Designing a minibinder against a DUF4258 domain-containing protein

The binder covers a surface of strands, loops and an adjoining helix on a DUF4258 domain-containing protein from Gammaproteobacteria. The target sequence may represent just one domain of that protein.

Target: MARDPNVSRVFSGHARQRMRERQVHADWVDHVLREGRVDETRQEHGTWRYRVAFVDNWGRSAVVTAIPQTDTLVIVTVTRSE

Starting binder, 83 residues: SRREVDRLYRALASGDPERARRVAEFLAELIRRGQVARAYRLMSRLFDRAERRGDGEVLRRVERAADRVDAALERVEAERERQ

Predicted starting complex, target first:
């Protein structure tokens, strides 16, 4: 699901704010979802969440946290080290 | 729907804080009724329109509404955790 390019992505207000502050585009988030590793699938606060981690060739890390819905992936957190 | 986004956007652009509050409450109510994807799709379209039009005041109002939506989701999640 997280890697399926046909699943709609929508962004929480928090995620959009972080993306704007760090000049992160939706294409980059989609890249993380495709190329990263699901390092955790857990239920937090009663909601099912995927945590997708990506490390580039320079050791910089990114984490995208998402809540799957029926045909939509709600992106709730986007973080990037460095 | 496009008509729904148009209505919500006009309310946010009106300058009337009560109309902006009603938009935020409408979206938060969708969350409470389990229509999470719909709430976030509407919010995403409001953000996109505000950004395309370069309307910083409306963008700030969309951001505040989004904070309310995010908070509503957190409350729903916390309630589920207690059960």
């Amino acid at each position: 699901m997280a890697r399926d390019p046909n699943v709609s992505r929508v962004f929480s207000g928090h995620a959009r704010q972080r993306m704007r502050e760090r000049q992160v585009h939706a294409d980059w988030v989609d890249h993380v979802l495709r190329e990263g590793r699901v390092d955790e699938t857990r239920q937090e606060h009663g909601t099912w969440r995927y945590r997708v981690a990506f490390v580039d060739n320079w050791g910089r890390s990114a984490v995208v946290t998402a809540i799957p819905q029926t045909d939509t992936l709600v992106i709730v957190t986007v973080t990037r080290s460095e | 729907s496009r008509r729904e986004v148009d209505r919500l956007y006009r309310a946010l652009a009106s300058g009337d804080p009560e109309r902006a509050r009603r938009v935020a409450e409408f979206l938060a109510e969708l969350i409470r009724r389990g229509q999470v994807a719909r709430a976030y799709r509407l919010m995403s379209r409001l953000f996109d329109r505000a950004e395309r039009r370069g309307d910083g005041e409306v963008l700030r109002r969309v951001e505040r509404a989004a904070d309310r939506v995010d908070a509503a989701l957190e409350r729903v999640e916390a309630e589920r955790e207690r059960q």

Every structure and outcome here is a computed view of the interface, not a laboratory measurement. Each mutant is made from, and compared with, the best design so far, called the parent.

Is it true that F47N/L73A/E81R would leave binding unaffected?

Prediction: No, binding is expected to drop. In the parent, binder Phe47 rests against target Arg16, while binder Leu73 and Glu81 graze the target. The mutant cannot be placed reliably, perhaps because it gives up nonpolar surface.

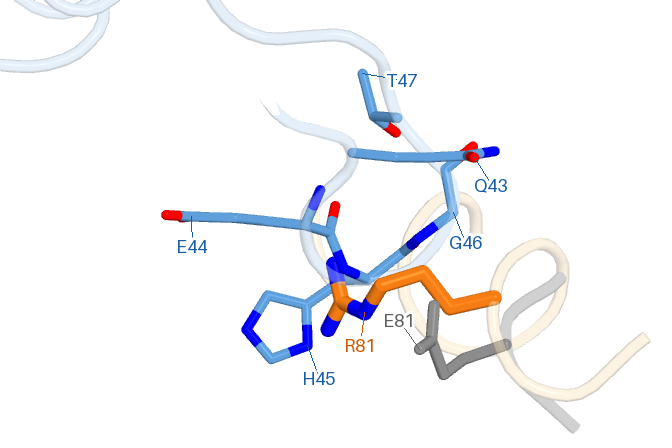
E81R overlaid on the parent's pose, with the old side chain gray, the new one orange, and target residues including Glu44 and His45 blue. Only one of the repeated predictions is pictured each time, with dashes for its possible hydrogen bonds; only those that persist from model to model count as bonds in the text.

Would dropping F47M/E77Q from the panel mean missing a better binder?

Prediction: No, modelled binding declines. The binder loses both the ring that meets target Arg16 and the charge that pairs with target Arg49, and its position becomes uncertain.

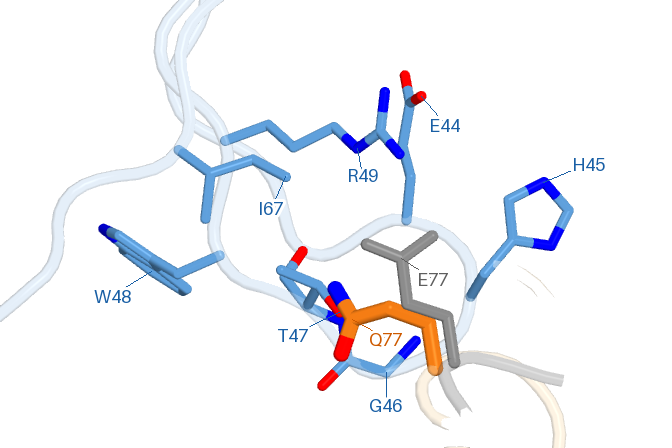
E77Q overlaid on the parent's pose, near target Thr47 and Arg49.

Would you expect A37S/D70H to help the binder engage the target?

Prediction: No, it should hinder engagement. In the parent, binder Ala37 touches target Gln69, and binder Asp70 hydrogen-bonds to the backbone of target Gly13 and His14. Aspartate suits the exposed amides at a helix's start, so histidine may be a poor replacement, but no dependable arrangement emerges to confirm this.

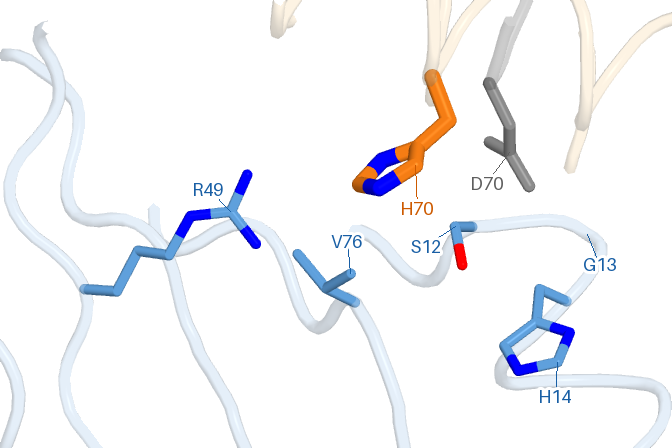
D70H beside target Ser12, Gly13 and His14.

Rate Y40F/E51Q/D70Y: helps, hurts, or neutral?

Prediction: Hurts. Binder Tyr40, which lies across target Val10, Ser12 and Val74, loses its hydroxyl, and binder Glu51 loses its charge near target Arg16. Replacing binder Asp70 may again matter, although the mutant's contacts are unresolved.

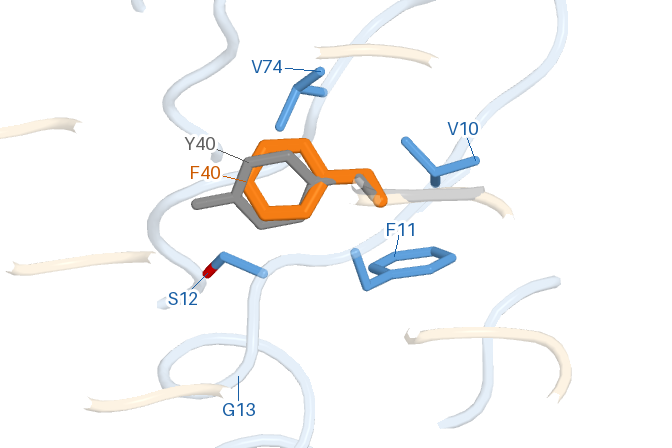
Y40F overlaid on the parent's pose, near target Val10, Ser12 and Val74.

How would Y40W/F47L/D48S change the interaction?

Prediction: It is expected to weaken it. A bulkier ring replaces binder Tyr40, while binder Phe47 and Asp48, both near target Arg16, shrink. Without a trustworthy placement, crowding and lost contact are both possible causes.

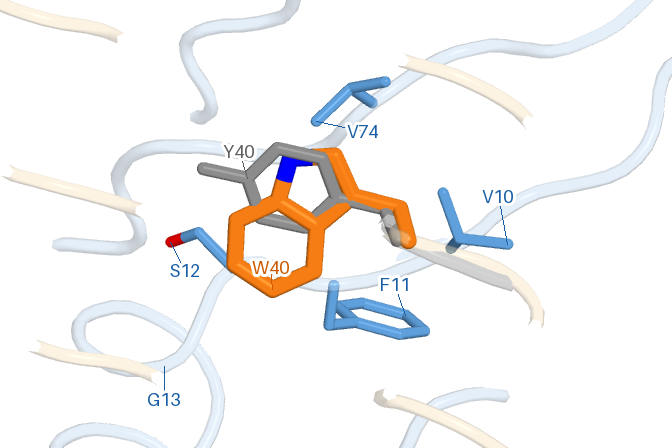
Y40W overlaid on the parent's pose, near target Val10, Ser12 and Val74.

Is it true that S44R/E51A would make no difference to binding?

Prediction: No, computed binding falls. Binder Ser44 and Glu51 sit just within reach of target Arg16, so adding a positive charge and removing a negative one could repel it. The mutant finds no clear position.

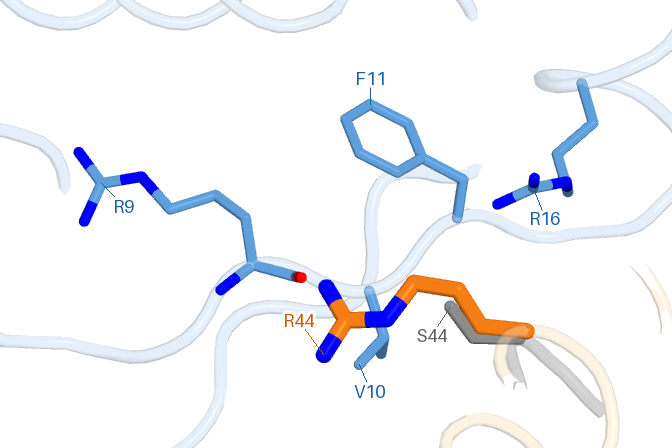
S44R overlaid on the parent's pose, near target Phe11 and Arg16.

Would leaving out R41E/L73F/E77L mean missing a better binder?

Prediction: Yes, it is expected to bind far better, and it becomes the parent. Where leucine only brushed target Ile67, binder Phe73 spreads over target Ile67, Gln69 and Val74. Binder Leu77 trades the salt bridge to target Arg49 for contact with target Thr47, and binder Glu41 gives up arginine's bonds to target Asp71 and Thr72.

Elsewhere, binder Met43, Ser44 and Leu59 engage target Gly13, Arg16 and Arg20, respectively. Better nonpolar packing plausibly outweighs the lost salt bridges, though no single substitution can take the credit.

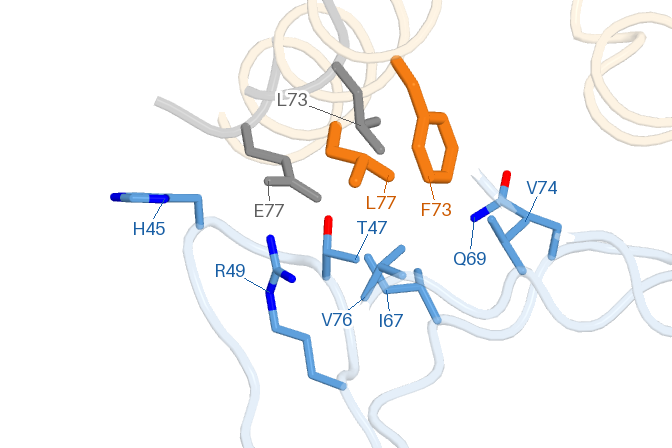
E77L and L73F with target Thr47, Arg49, Ile67, Gln69 and Val74.

Would you expect M43L/F47W/R80T to help engagement?

Prediction: No, it should hinder it greatly. Binder Trp47 reaches target Gly13 and Arg20 as well as Arg16, but binder Leu43 loses methionine's hold on target Ser12 and Gly13. Binder Thr80 meets target His45 instead of hydrogen-bonding to target Gln69, and other binder residues release target Gln17 and Arg20.

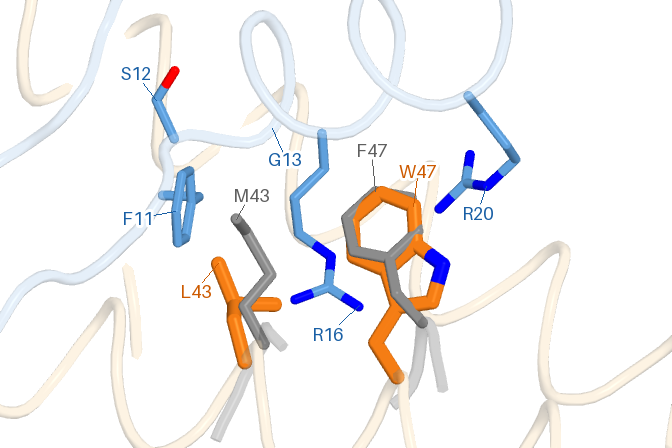
F47W and M43L with target Ser12, Gly13, Arg16 and Arg20.

Does F73L/E81M help, hurt, or make no difference?

Prediction: It hurts badly. Binder Phe73 reverts to leucine, binder Glu81 beside target His45 is replaced, and no reliable complex forms. This suggests, without isolating it, that the ring covering the target's strands matters.

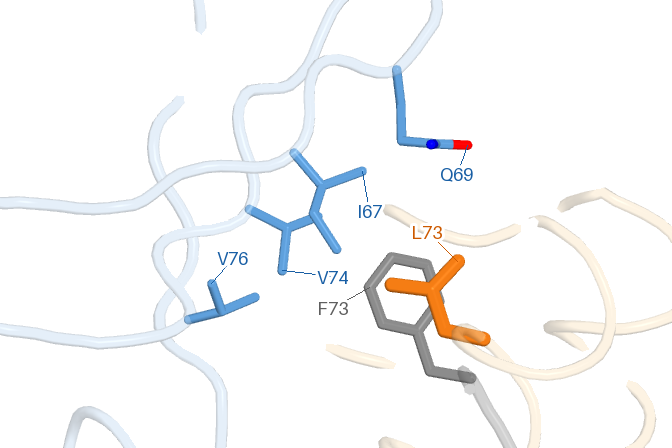
F73L with target Ile67, Gln69 and Val74.

How would Y40F/L59F affect the interaction?

Prediction: It is expected to weaken it sharply. Both new side chains keep their predecessors' partners, so local contacts do not explain the drop. Binder Met43 does leave target Ser12 and Gly13, however, and binder Glu51 loses its salt bridge to target Arg16.

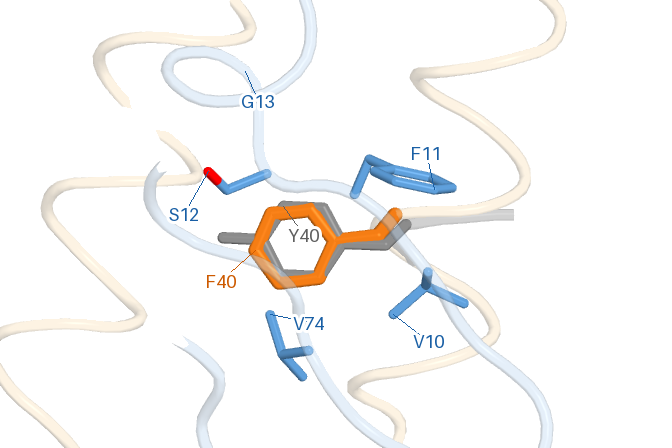
Y40F with target Val10, Phe11, Ser12 and Val74.

Is it true that E51I/F73Y/E81R would leave binding unchanged?

Prediction: No, modelled binding falls steeply. Isoleucine cannot reproduce binder Glu51's salt bridges to target Arg16 and Arg20, and binder Tyr73 may push a hydroxyl into a largely nonpolar patch. Both are inferences, since the mutant's placement is uncertain.

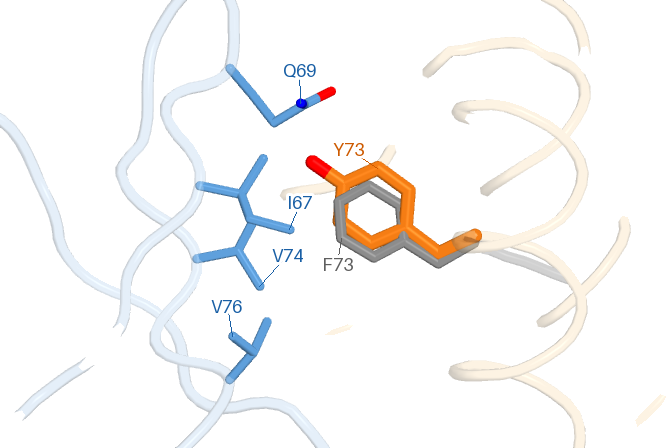
F73Y overlaid on the parent's pose, near target Ile67, Gln69 and Val74.

Would skipping S44N/E81A mean overlooking a better binder?

Prediction: Yes, predicted binding improves, and this mutant becomes the parent. Binder Ser44 hydrogen-bonded to target Arg16; Asn44 does so through its backbone and also lies against target Phe11, bonding to that residue's backbone. An amide suits an exposed strand edge, which may explain the gain. Binder Ala81 keeps the contact with target His45 and could also contribute.

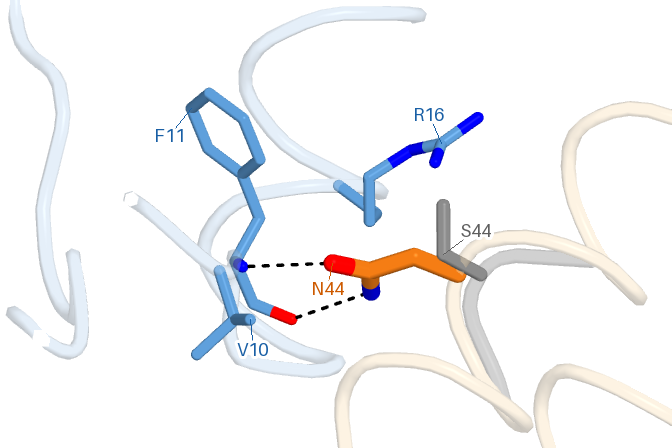
S44N with target Val10, Phe11 and Arg16.

Should E51Q/R80Y help the binder engage?

Prediction: No, it should hinder engagement severely. Binder Gln51 offers target Arg16 a hydrogen bond in place of a salt bridge. Binder Tyr80 loses arginine's hydrogen bond to target Gln69 and only skims target His45 and Thr47. Either loss could be responsible.

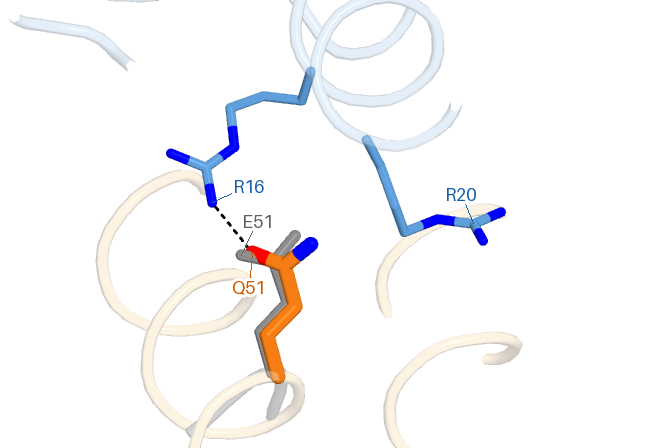
E51Q with target Arg16 and Arg20.

Rate Y40Q/D48Q: helps, hurts, or neutral?

Prediction: Hurts, by a wide margin. The binder gives up its ring over target Val10, Ser12 and Val74, along with an acid paired with target Arg16. Those losses may be why it has no settled position.

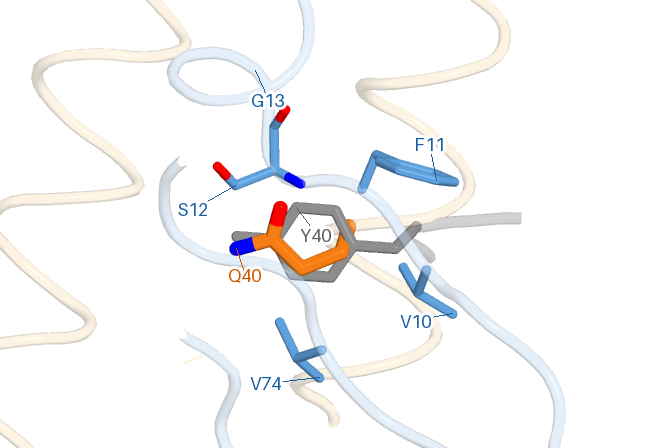
Y40Q with target Val10, Ser12 and Val74.

What would N44E/D70I do to the interaction?

Prediction: It is expected to weaken it greatly. In the parent, binder Asn44 bonds to the target backbone at Phe11, and binder Asp70 does so at Gly13 and His14. Isoleucine's side chain cannot hydrogen-bond and glutamate's lacks a donor, so both anchors may fail, though the new contacts cannot be determined.

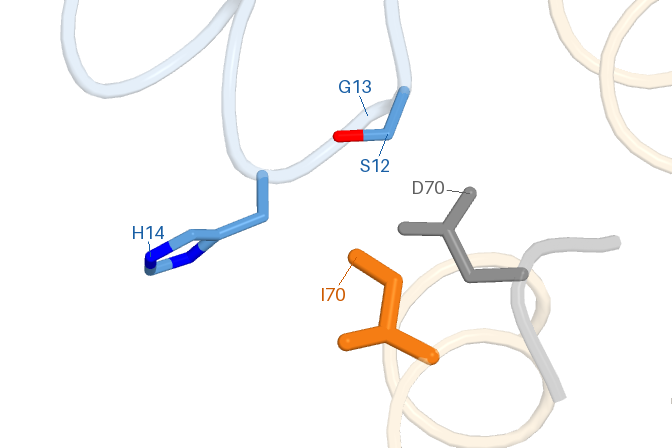
D70I with target Ser12, Gly13 and His14.

Is it true that V36I/E63D would leave binding unaffected?

Prediction: Yes, computed binding is essentially unchanged, and the parent stays. Both substitutions conserve chemistry: binder Ile36 still meets target Gln69, and binder Asp63 still pairs with target Arg20. Added contacts with target Gln17 bring no evident benefit.

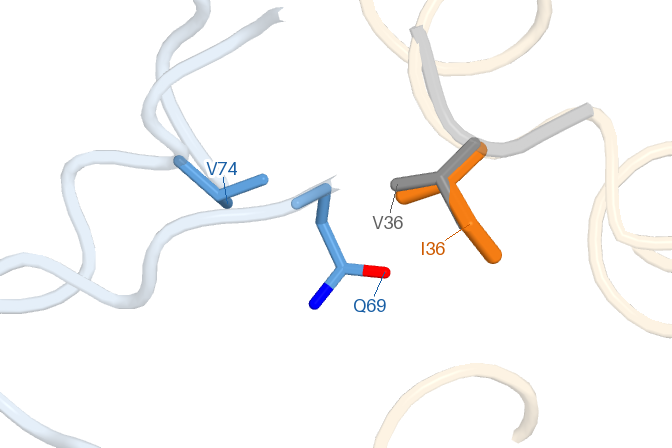
V36I with target Gln69 and Val74.

Would dropping E41F/A66G mean missing a better binder?

Prediction: No, it is expected to bind about the same, so the parent is retained. Before and after, binder positions 41 and 66 make only glancing contact with target Val10 and Gly13, respectively.

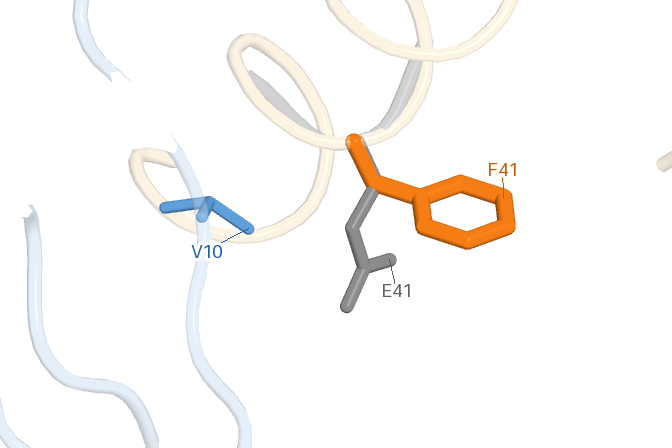
E41F beside target Val10.

Would you expect E18R/E74Y to help engagement?

Prediction: Yes, it should help, and both substitutions carry forward. Binder Glu74 had no lasting partner, whereas Tyr74 settles against target His45 and Ile67. Binder Leu77 also reaches target Ile67, and binder Ala37 meets target Asp71. Binder position 18 stays out of steady contact, making the new ring the likelier cause.

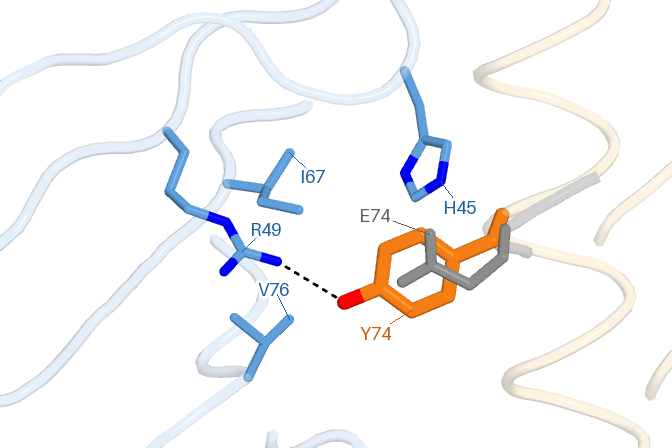
E74Y with target His45, Arg49 and Ile67.

Rate M43L/R75E: helps, hurts, or neutral?

Prediction: Neutral, so the parent stays. Binder Met43 rested on target Ser12, while Leu43 just brushes target Gly13; binder position 75 has no stable partner either way. This hints that F47W or R80T drove the earlier decline involving M43L, although the parent differed.

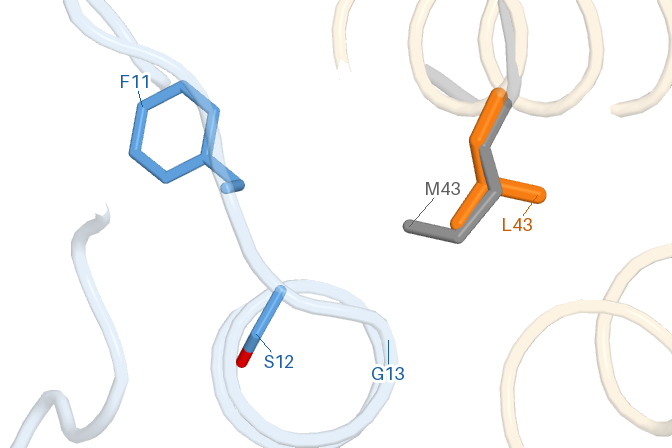
M43L with target Phe11, Ser12 and Gly13.

The best design overall is E18R/R41E/S44N/L73F/E74Y/E77L/E81A. It has a confidently modelled interface and is predicted to bind far better than the start.

Final binder: SRREVDRLYRALASGDPRRARRVAEFLAELIRRGQVARAYELMNRLFDRAERRGDGEVLRRVERAADRVDAAFYRVLAERARQ

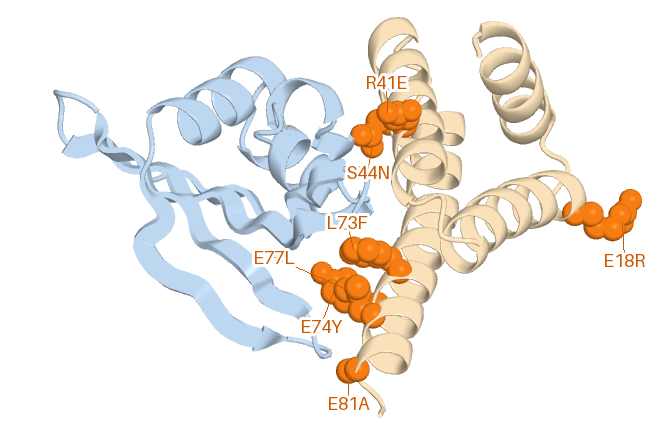
The final complex, with the target pale blue, the binder pale orange, and side chains that differ from the start as orange spheres.

The predictions favor a binder that covers the target's strands and neighboring loops with aromatic and nonpolar side chains. Binder Tyr40 lies over target Val10, Ser12 and Val74, while binder Phe73, Tyr74 and Leu77 gather around target Ile67. They also favor short polar side chains that bond to the target backbone, namely binder Asn44 and Asp70.

Along the target's helix, the preferred design surrounds Arg16 and Arg20 with acids at binder positions 48, 51 and 63, backed by binder Phe47 and Leu59. It also keeps binder Arg80 bonded to target Gln69. Binder positions 36, 41 and 66 appear tolerant of the changes tried. Because substitutions always come in groups, individual roles remain inferred, but the predictions argue against removing acids near target Arg16 or replacing binder Tyr40, Phe47, Asp70, Phe73 or Arg80, even where one aromatic ring is swapped for another.